The problem here is an exposed strand whose backbone can still pair with a partner, flanked by greasy side chains and by a helix carrying acidic residues. A binder has to satisfy the backbone, cover the grease and answer the negative charge at once. The target is a ROK family protein from Pseudomonas syringae group genomosp. 2, possibly only one domain of it; the binder is a 63-residue miniprotein. All structures and outcomes here are computed, resting on a modelled interface score, and none is measured.

Target sequence: MPLDLDTPLHAHQPLSLNERKLLDILRRRGAITRATVSTEMDLAQKSVHRLIEELISRGLLRSGERVKNGRGQPSPRIELVNEAVYVIGVSINTDSAVVCIADLGCNVLEQVTLRTPPLSRNSTLDSLDQTIESMLQRNGIEAQRVIGMGFAIAGFFFS
Starting binder: MEEFGFIFIFIRLDRDSDGETSARTSVVVADPDDPSSVVRRERLEVRFGKSSLSEVYRRVLSR

Structure prediction before any mutation:
């Protein structure tokens, strides 16, 4: 599954390959230090610093502990701001659809199954509208924080 | 002969400083026997102003 749906919060700048890799590491590992990032990604500390600061400025990452508040302990952990952005996934089959919403950390917040009557394709879209709007409302999610949608549609194709 | 398959549609939503939304859409038709094999990829960018999510995906899915 490509990560193109994890678009940046602002319209003019997509995520770089390294930014996407870092987000994937954080999804898998949770909070880790900059030194761990440097090792896992095989990047110099200077490059890691720039990468992380850019993502912090976009609101996608945060620094957990303040380095300057400790007794000289050097390495605060960085982590995803899970609630920064959301994506909506829709799986459409012959007689049903499944709609889910997930945050930046790939935590599924809610999943709803719809029945899709075989004779009413417009009714399916109307049901999808209502379901998505209700899911956003129930989870307190502003539509502008939805940065992507994915549809998986199963069917027969001519060859 | 018809073949069973999958269509994946990915919509990336970009919002500019004026609150206007653009959608970049990728349509991927995958081989059911080898999902890493992309049969076709199309890219479409449409600007929607301050459109709802529904207006975006309805436009994309109607194509």
């Amino acid at each position: 599954m490509p990560l193109d749906l994890d678009t940046p919060l602002h319209a003019h700048q997509p995520l770089s390959l390294n930014e996407r890799k870092l987000l994937d590491i954080l999804r898998r590992r949770g909070a880790i230090t900059r030194a761990t990032v440097s090792t896992e990604m095989d990047l110099a500390q200077k490059s890691v610093h720039r990468l992380i600061e850019e993502l912090i400025s976009r609101g996608l990452l945060r620094s957990g502990e303040r380095v300057k508040n400790g007794r000289g302990q050097p390495s605060p952990r960085i982590e995803l701001v899970n609630e920064a952005v959301y994506v909506i996934g829709v799986s459409i089959n012959t007689d049903s659809a499944v709609v889910c919403i997930a945050d930046l950390g790939c935590n599924v917040l809610e999943q709803v199954t719809l029945r899709t009557p075989p004779l009413s394709r417009n009714s399916t879209l109307d049901s999808l509208d209502q379901t998505i709007e209700s899911m956003l409302q129930r989870n307190g999610i502003e539509a502008q924080r939805v940065i992507g949608m994915g549809f998986a549609i199963a069917g027969f194709f001519f060859s | 002969m018809e073949e069973f398959g999958f269509i994946f549609i990915f919509i990336r939503l970009d919002r500019d400083s004026d609150g206007e939304t653009s959608a970049r859409t990728s349509v991927v038709v995958a081989d059911p026997d080898d999902p890493s094999s992309v049969v076709r990829r199309e890219r479409l960018e449409v600007r929607f102003g301050k459109s709802s999510l529904s207006e975006v995906y309805r436009r994309v899915l109607s194509r």

In the starting model, the binder's first strand pairs with the target strand around Met149 to Ile153, and its C-terminal helix lies against the target helix holding Asp126 and Asp129. This design is the first parent.

Round 1 puts methionine in place of Glu2, valine in place of Ile9, valine in place of Leu13 and alanine in place of Leu53. In the parent, Glu2 lies against the target's Phe156 and Phe158, Ile9 pairs with the backbone of Phe151, Leu13 covers Val146 and Ile147, and Leu53 covers Ala143 and Val146. The combination is predicted to destabilize the complex severely, and the parent stays. The model gives no trustworthy placement, so there are no new contacts to read. Three of the four mutations trim hydrophobic bulk, which may leave the greasy surface poorly covered.

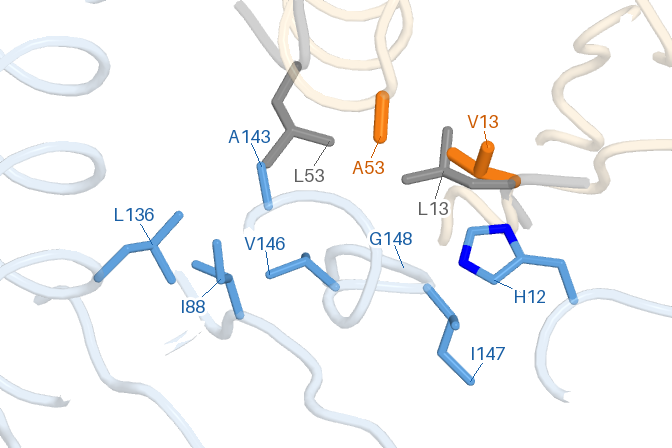
Close-up of valine in place of Leu13 and alanine in place of Leu53, near the target's Val146 and Ile147, with old side chains gray, new ones orange and target residues blue. Throughout, dashed lines are the polar contacts of just the one model drawn; some don't hold up in repeat predictions, and the text doesn't count them.

Round 2 works mostly at the N-terminus: glycine in place of Met1, proline in place of Phe4, valine in place of Gly5, and threonine in place of Ser62 on the helix. Met1 only grazes the target's last residues, Phe4 lies on Ala154, Gly155 and Phe156, Gly5 pairs with the backbone of Gly155, and Ser62 has no steady contact. Predicted affinity is higher, and this design becomes the parent. Gly1 now pairs with the backbone of Ser159. Val5 keeps its backbone bond and adds side-chain contact with Gly155, Phe156 and Phe157, while Pro4 keeps only Phe156. The added hydrophobic surface at position 5 probably helps, though the four mutations are not separated.

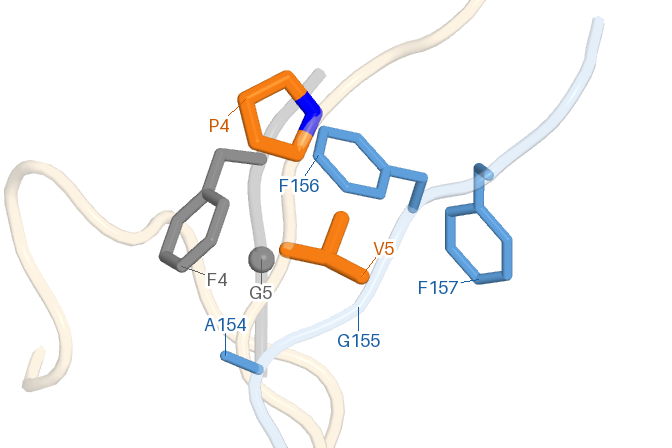
Close-up of valine in place of Gly5 and proline in place of Phe4, near the target's Gly155, Phe156 and Phe157.

Round 3 brings leucine in place of Phe6, lysine in place of Leu44, valine in place of Glu45 and histidine in place of Tyr57. Phe6 sits on the target's Ala154; positions 44 and 45 touch nothing steadily. Tyr57 is busier, covering Leu128, Ile132, Met149 and Phe151 while hydrogen-bonding to Asp129. The variant is far inferior by the score, and the parent is kept. No reliable pose survives to show what replaces those contacts. Histidine's smaller, more polar ring may cover the hydrophobic patch less well, but the round does not isolate it.

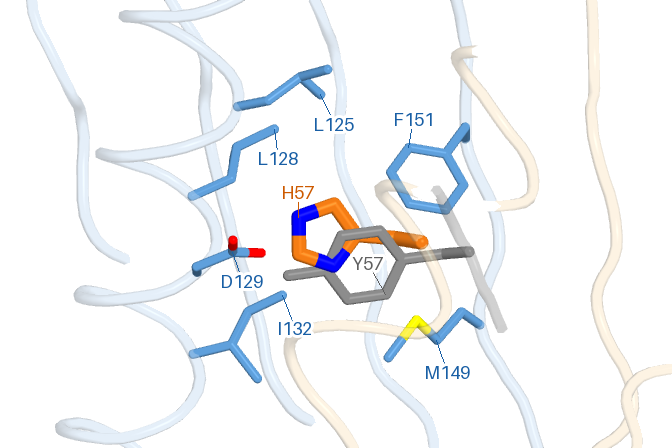
Close-up of histidine in place of Tyr57, near the target's Asp129, Ile132, Met149 and Phe151.

Round 4 tries alanine in place of Glu3, leucine in place of Ile9, valine in place of Leu44 and arginine in place of Leu53. Glu3 and Ile9 pair with the backbones of the target's Phe157 and Phe151, Leu44 is free of the target, and Leu53 rests on Ala143 and Val146. Predicted affinity falls steeply; the parent holds. The binder cannot be placed with confidence. A likely contributor is Arg53, which brings a positive charge to a spot lined by nonpolar side chains.

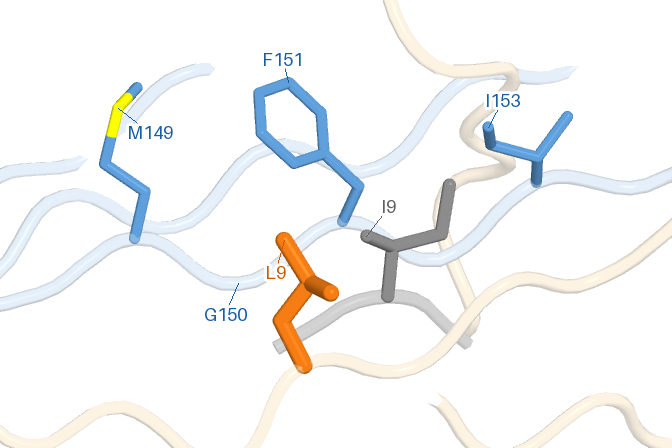
Close-up of leucine in place of Ile9, the variant laid onto the earlier design's pose, near the target's Met149, Gly150, Phe151 and Ile153.

Round 5 places asparagine in place of Phe6, glutamate in place of Ser17, leucine in place of Val39 and isoleucine in place of Val56. Only Phe6 has a steady contact beforehand, with the target's Ala154. The set is expected to enhance affinity, and it is carried forward. Asn6 merely brushes Ile153 and Ala154, Glu17 comes lightly near His12, and the other two still touch nothing. These contacts do not account for the gain.

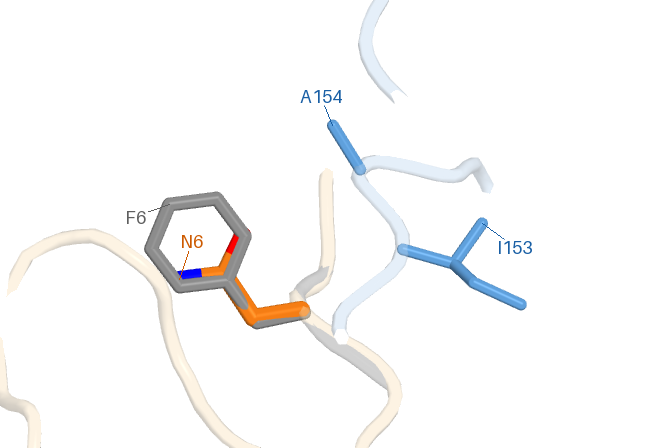
Close-up of asparagine in place of Phe6, near the target's Ile153 and Ala154.

Round 6 has valine in place of Ile7, isoleucine in place of Arg12, aspartate in place of Leu13 and glutamine in place of Leu61. Ile7 pairs with the backbone of Ile153, Arg12 grazes Pro14, Leu15 and Ile147, Leu13 covers Val146 and Ile147, and Leu61 covers Phe151, all on the target. The complex is predicted to be strongly destabilized, so the parent is unchanged. Its interface can no longer be read. Asp13 would set a negative charge against two aliphatic side chains, a plausible part of the loss.

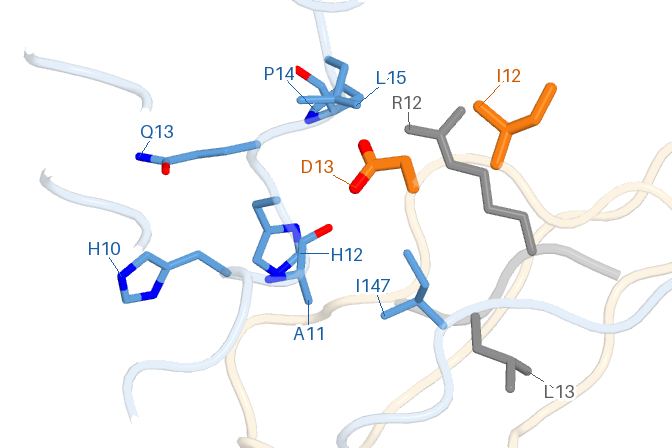
Close-up of aspartate in place of Leu13 and isoleucine in place of Arg12, the variant laid onto the earlier design's pose, near the target's Pro14, Leu15 and Ile147.

Round 7 stays off the interface: lysine in place of Glu20, isoleucine in place of Val60 and glutamine in place of Arg63. None of the three old residues has a steady target contact. By the score the variant is superior, and it becomes the parent. The new residues touch nothing either, so the contacts leave the improvement unexplained.

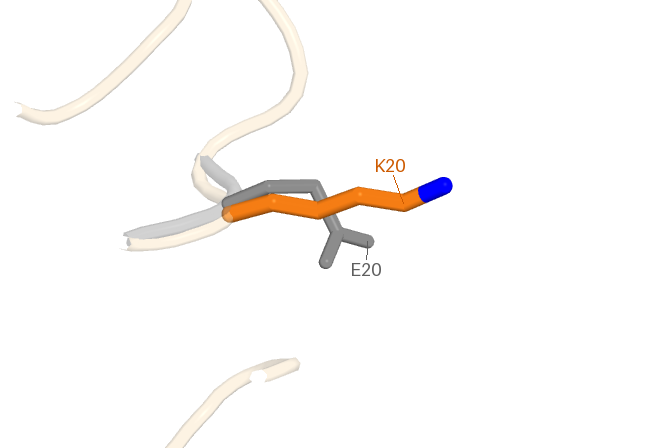
Close-up of lysine in place of Glu20, with no target residue close enough to be drawn.

Round 8 returns to the pairing strand, with isoleucine in place of Asn6, valine in place of Ile7, glutamate in place of Ile11 and methionine in place of Leu13. Asn6 only brushes the target; Ile7, Ile11 and Leu13 pair with the backbones of Ile153, Met149 and Ile147, and Ile11 also covers Phe151. The mutations are expected to reduce affinity greatly, and the parent remains. No dependable pose is left. Glu11 probably hurts, since it offers a charge where Phe151 had a hydrophobic neighbor.

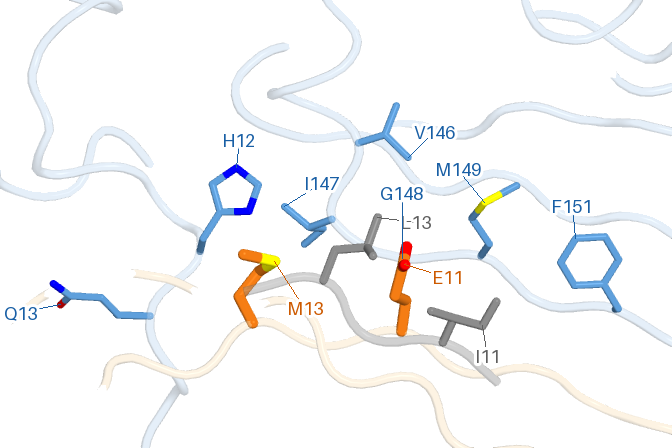
Close-up of methionine in place of Leu13 and glutamate in place of Ile11, the variant laid onto the earlier design's pose, near the target's Val146, Ile147, Met149 and Phe151.

Round 9 combines glutamate in place of Gly1, tryptophan in place of Pro4 and isoleucine in place of Leu53. Gly1 pairs with the backbone of the target's Ser159, Pro4 touches Phe156, and Leu53 covers Ala143 and Val146. Predicted affinity is much lower, and the parent stays. This time the contacts are readable: Trp4 reaches Gly155 and Phe156, and Ile53 keeps its old neighbors and adds Met149. But Glu1 loses the bond to Ser159, and Ser54 of the binder loses its hydrogen bond to Asp129. Those lost polar contacts may outweigh the extra packing.

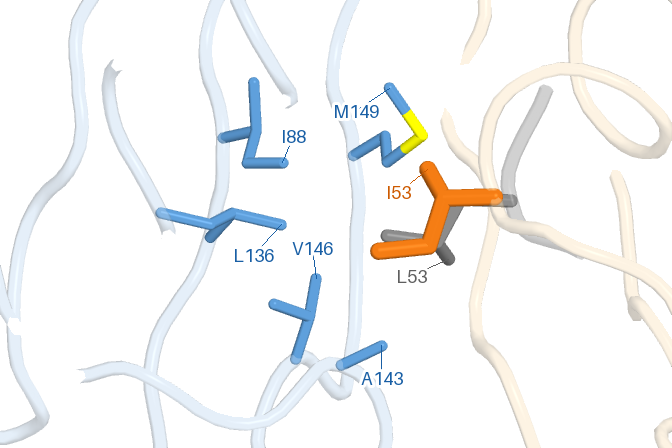
Close-up of isoleucine in place of Leu53, near the target's Ala143, Val146 and Met149.

Round 10 uses methionine in place of Glu2, valine in place of Ile7, isoleucine in place of Leu13 and isoleucine in place of Tyr57. The old residues hold the target's Phe156 and Phe158, the backbone of Ile153, the Val146 and Ile147 pair, and the Asp129 region, respectively. The result is far inferior by the score; nothing is carried forward. Met2 and Val7 retain their contacts, while Ile13 keeps Ile147 but drops Val146. Ile57 keeps only Met149, and having no polar side-chain group it cannot replace the bonds to Asp129, the likeliest cost.

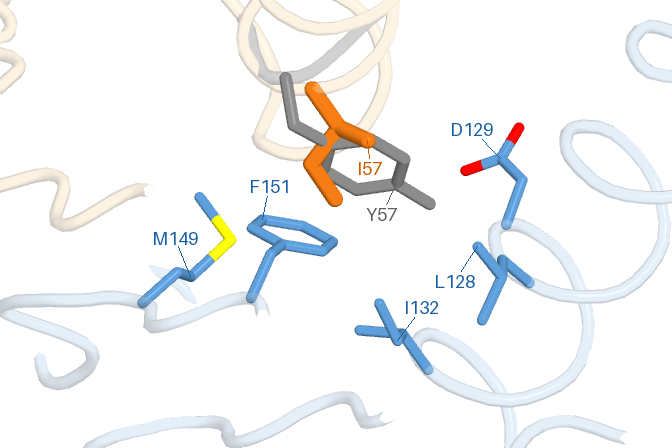
Close-up of isoleucine in place of Tyr57, near the target's Leu128, Asp129, Ile132, Met149 and Phe151.

Round 11 sets leucine in place of Gly1, serine in place of Glu3 and glutamate in place of Leu61. Gly1 and Glu3 pair with the backbones of the target's Ser159 and Phe157, and Leu61 rests on Phe151. Predicted affinity drops sharply, leaving the parent in place. The pose is too uncertain to give new contacts. Glu61 swaps a hydrophobic partner of Phe151 for a charge, which may contribute.

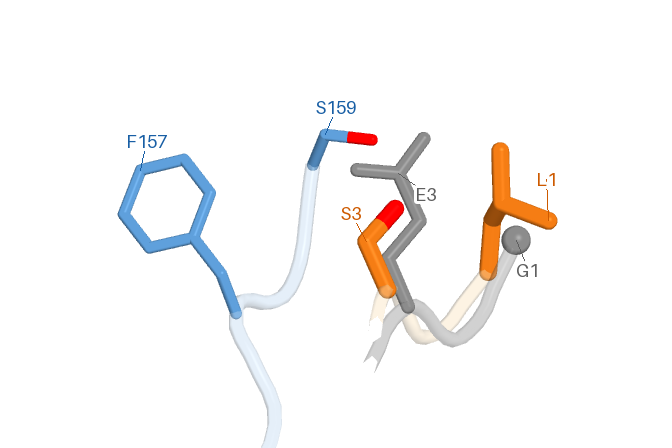
Close-up of leucine in place of Gly1 and serine in place of Glu3, near the target's Phe157 and Ser159.

Round 12 introduces valine in place of Asn6, leucine in place of Arg40, asparagine in place of Tyr57 and glutamine in place of Thr62. Asn6 and Thr62 make only light contact, Arg40 none, and Tyr57 both covers the hydrophobic patch and bonds to the target's Asp129. The complex is predicted to be badly destabilized; the parent survives. No new interface can be trusted. Asparagine is polar but lacks an aromatic ring, so it probably cannot cover that patch.

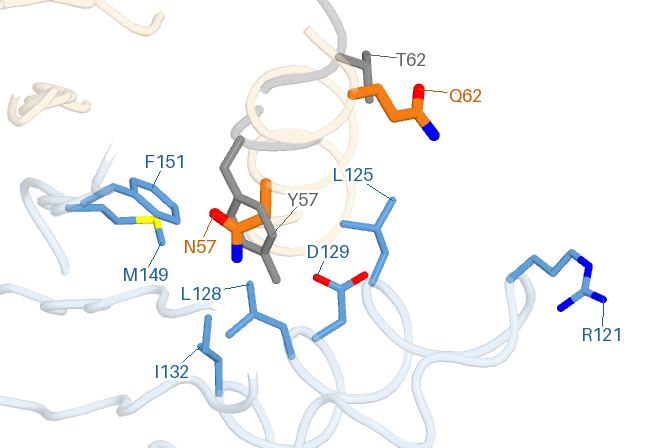
Close-up of asparagine in place of Tyr57 and glutamine in place of Thr62, near the target's Arg121, Leu125, Asp129 and Met149.

Round 13 swaps in leucine in place of Glu2, isoleucine in place of Glu3, tyrosine in place of Arg40 and histidine in place of Arg59. Glu2 lies on the target's Phe156 and Phe158, Glu3 pairs with the backbone of Phe157, and the other two are clear of the target. Predicted affinity is essentially unchanged, so the parent is retained. Leu2 keeps both phenylalanines, and Ile3 keeps its backbone bond and adds packing on Phe157. That extra contact brings no visible gain.

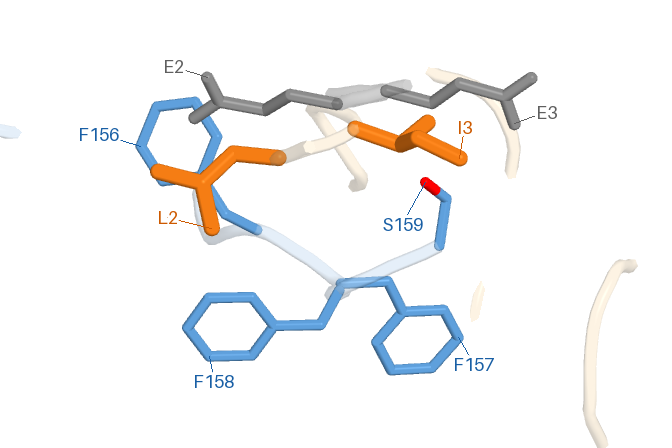
Close-up of isoleucine in place of Glu3 and leucine in place of Glu2, near the target's Phe156, Phe157 and Phe158.

Round 14 makes leucine in place of Glu3, aspartate in place of Lys20, valine in place of Ala30 and tyrosine in place of Leu44. Only Glu3 contacts the target beforehand, through the backbone of Phe157. Predicted affinity rises, and this variant becomes the parent. Leu3 loses that bond and gains nothing steady, while the others remain away from the target. The contacts offer no reason for the improvement.

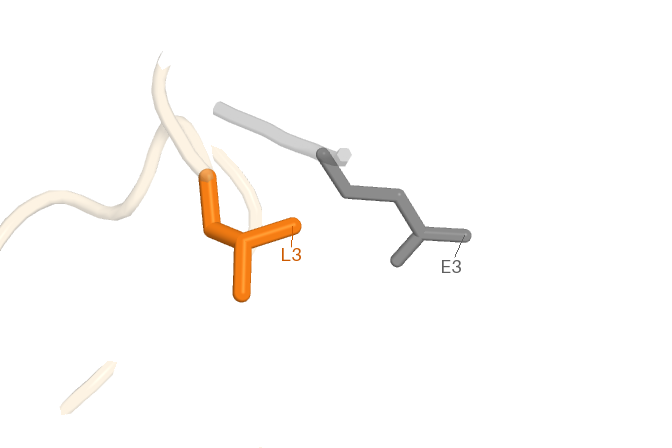
Close-up of leucine in place of Glu3, the old binder laid onto the new pose, with no target residue close enough to be drawn.

Round 15 tests glutamine in place of Ile9, valine in place of Arg15, histidine in place of Arg43 and histidine in place of Tyr57. Ile9 pairs with the backbone of the target's Phe151, Arg15 hydrogen-bonds through its side chain to the backbones of Ala143 and Gln144, Arg43 is idle, and Tyr57 holds Asp129 and its hydrophobic neighbors. The set is expected to reduce affinity heavily, and the parent stands. The modelled placement is unreliable. Valine's side chain cannot hydrogen-bond, so Arg15's role would go unfilled, a probable factor.

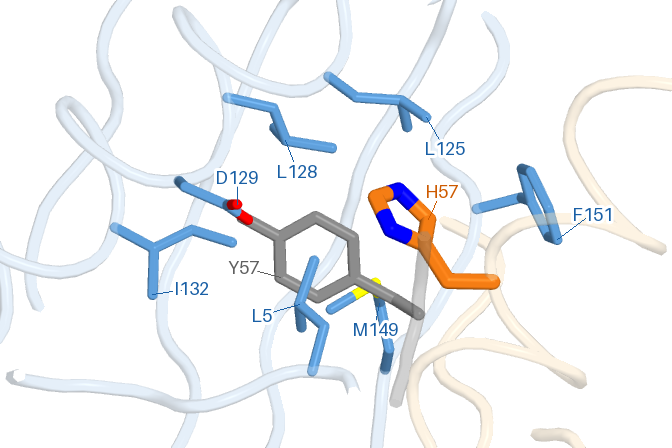
Close-up of histidine in place of Tyr57, near the target's Leu128, Asp129, Ile132, Met149 and Phe151.

Round 16 puts proline in place of Ile9, alanine in place of Val28, glutamate in place of Arg58 and phenylalanine in place of Leu61. Ile9 pairs with Phe151's backbone, Val28 is away from the target, Arg58 forms salt bridges with the target's Asp126 and Asp129, and Leu61 rests on Phe151. The variant is far inferior by the score, and the parent is not replaced. No contacts can be assigned. Glu58 would turn attraction to two aspartates into repulsion, a likely part of the damage.

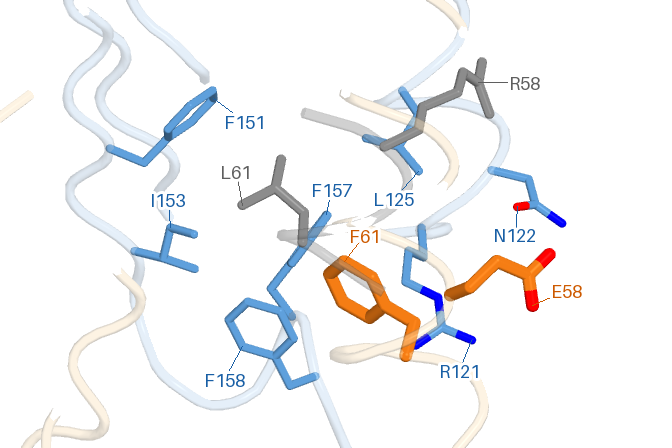
Close-up of phenylalanine in place of Leu61 and glutamate in place of Arg58, the variant laid onto the earlier design's pose, near the target's Leu125 and Phe151.

The best design is therefore the one from round 14, predicted to be far superior to the start.

Final binder: GELPVNIFIFIRLDRDEDGDTSARTSVVVVDPDDPSSVLRRERYEVRFGKSSLSEIYRRILTQ

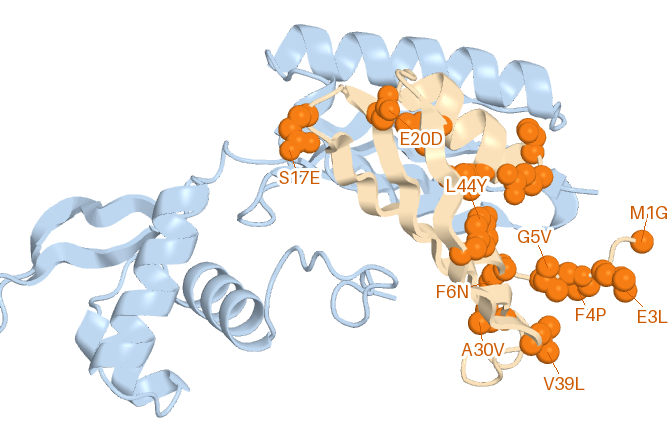
The whole final complex, target pale blue and binder pale orange, with side chains that differ from the start as orange spheres.

What the predictions favor is a binder strand that pairs with the target's backbone from Ile147 to Gly155, through positions 13, 11, 9, 7 and 5. Ile9 and Leu13 look sensitive: every replacement tried there, even another hydrophobic one, falls in a strongly losing round, though always in company. Position 11 favors a hydrophobic side chain over a charge, and position 5 seems to suit valine.

On the helix, position 57 wants an aromatic ring with a polar group, as in tyrosine; histidine, isoleucine and asparagine all appear only in losing sets. Arg58 suits the acidic pair Asp126 and Asp129, and Arg15 suits the exposed backbone at Ala143 and Gln144. Leucine at 53 and 61 remains the safest choice for covering Val146 and Phe151.

The N-terminal end is more forgiving. Position 6 accepts asparagine, position 3 can lose its backbone bond within an improving set, and position 2 tolerates leucine. The main things to avoid are charges against the hydrophobic patch and negative charge facing the aspartates. Some gains come from residues that never touch the target, so the interface alone does not tell the whole story.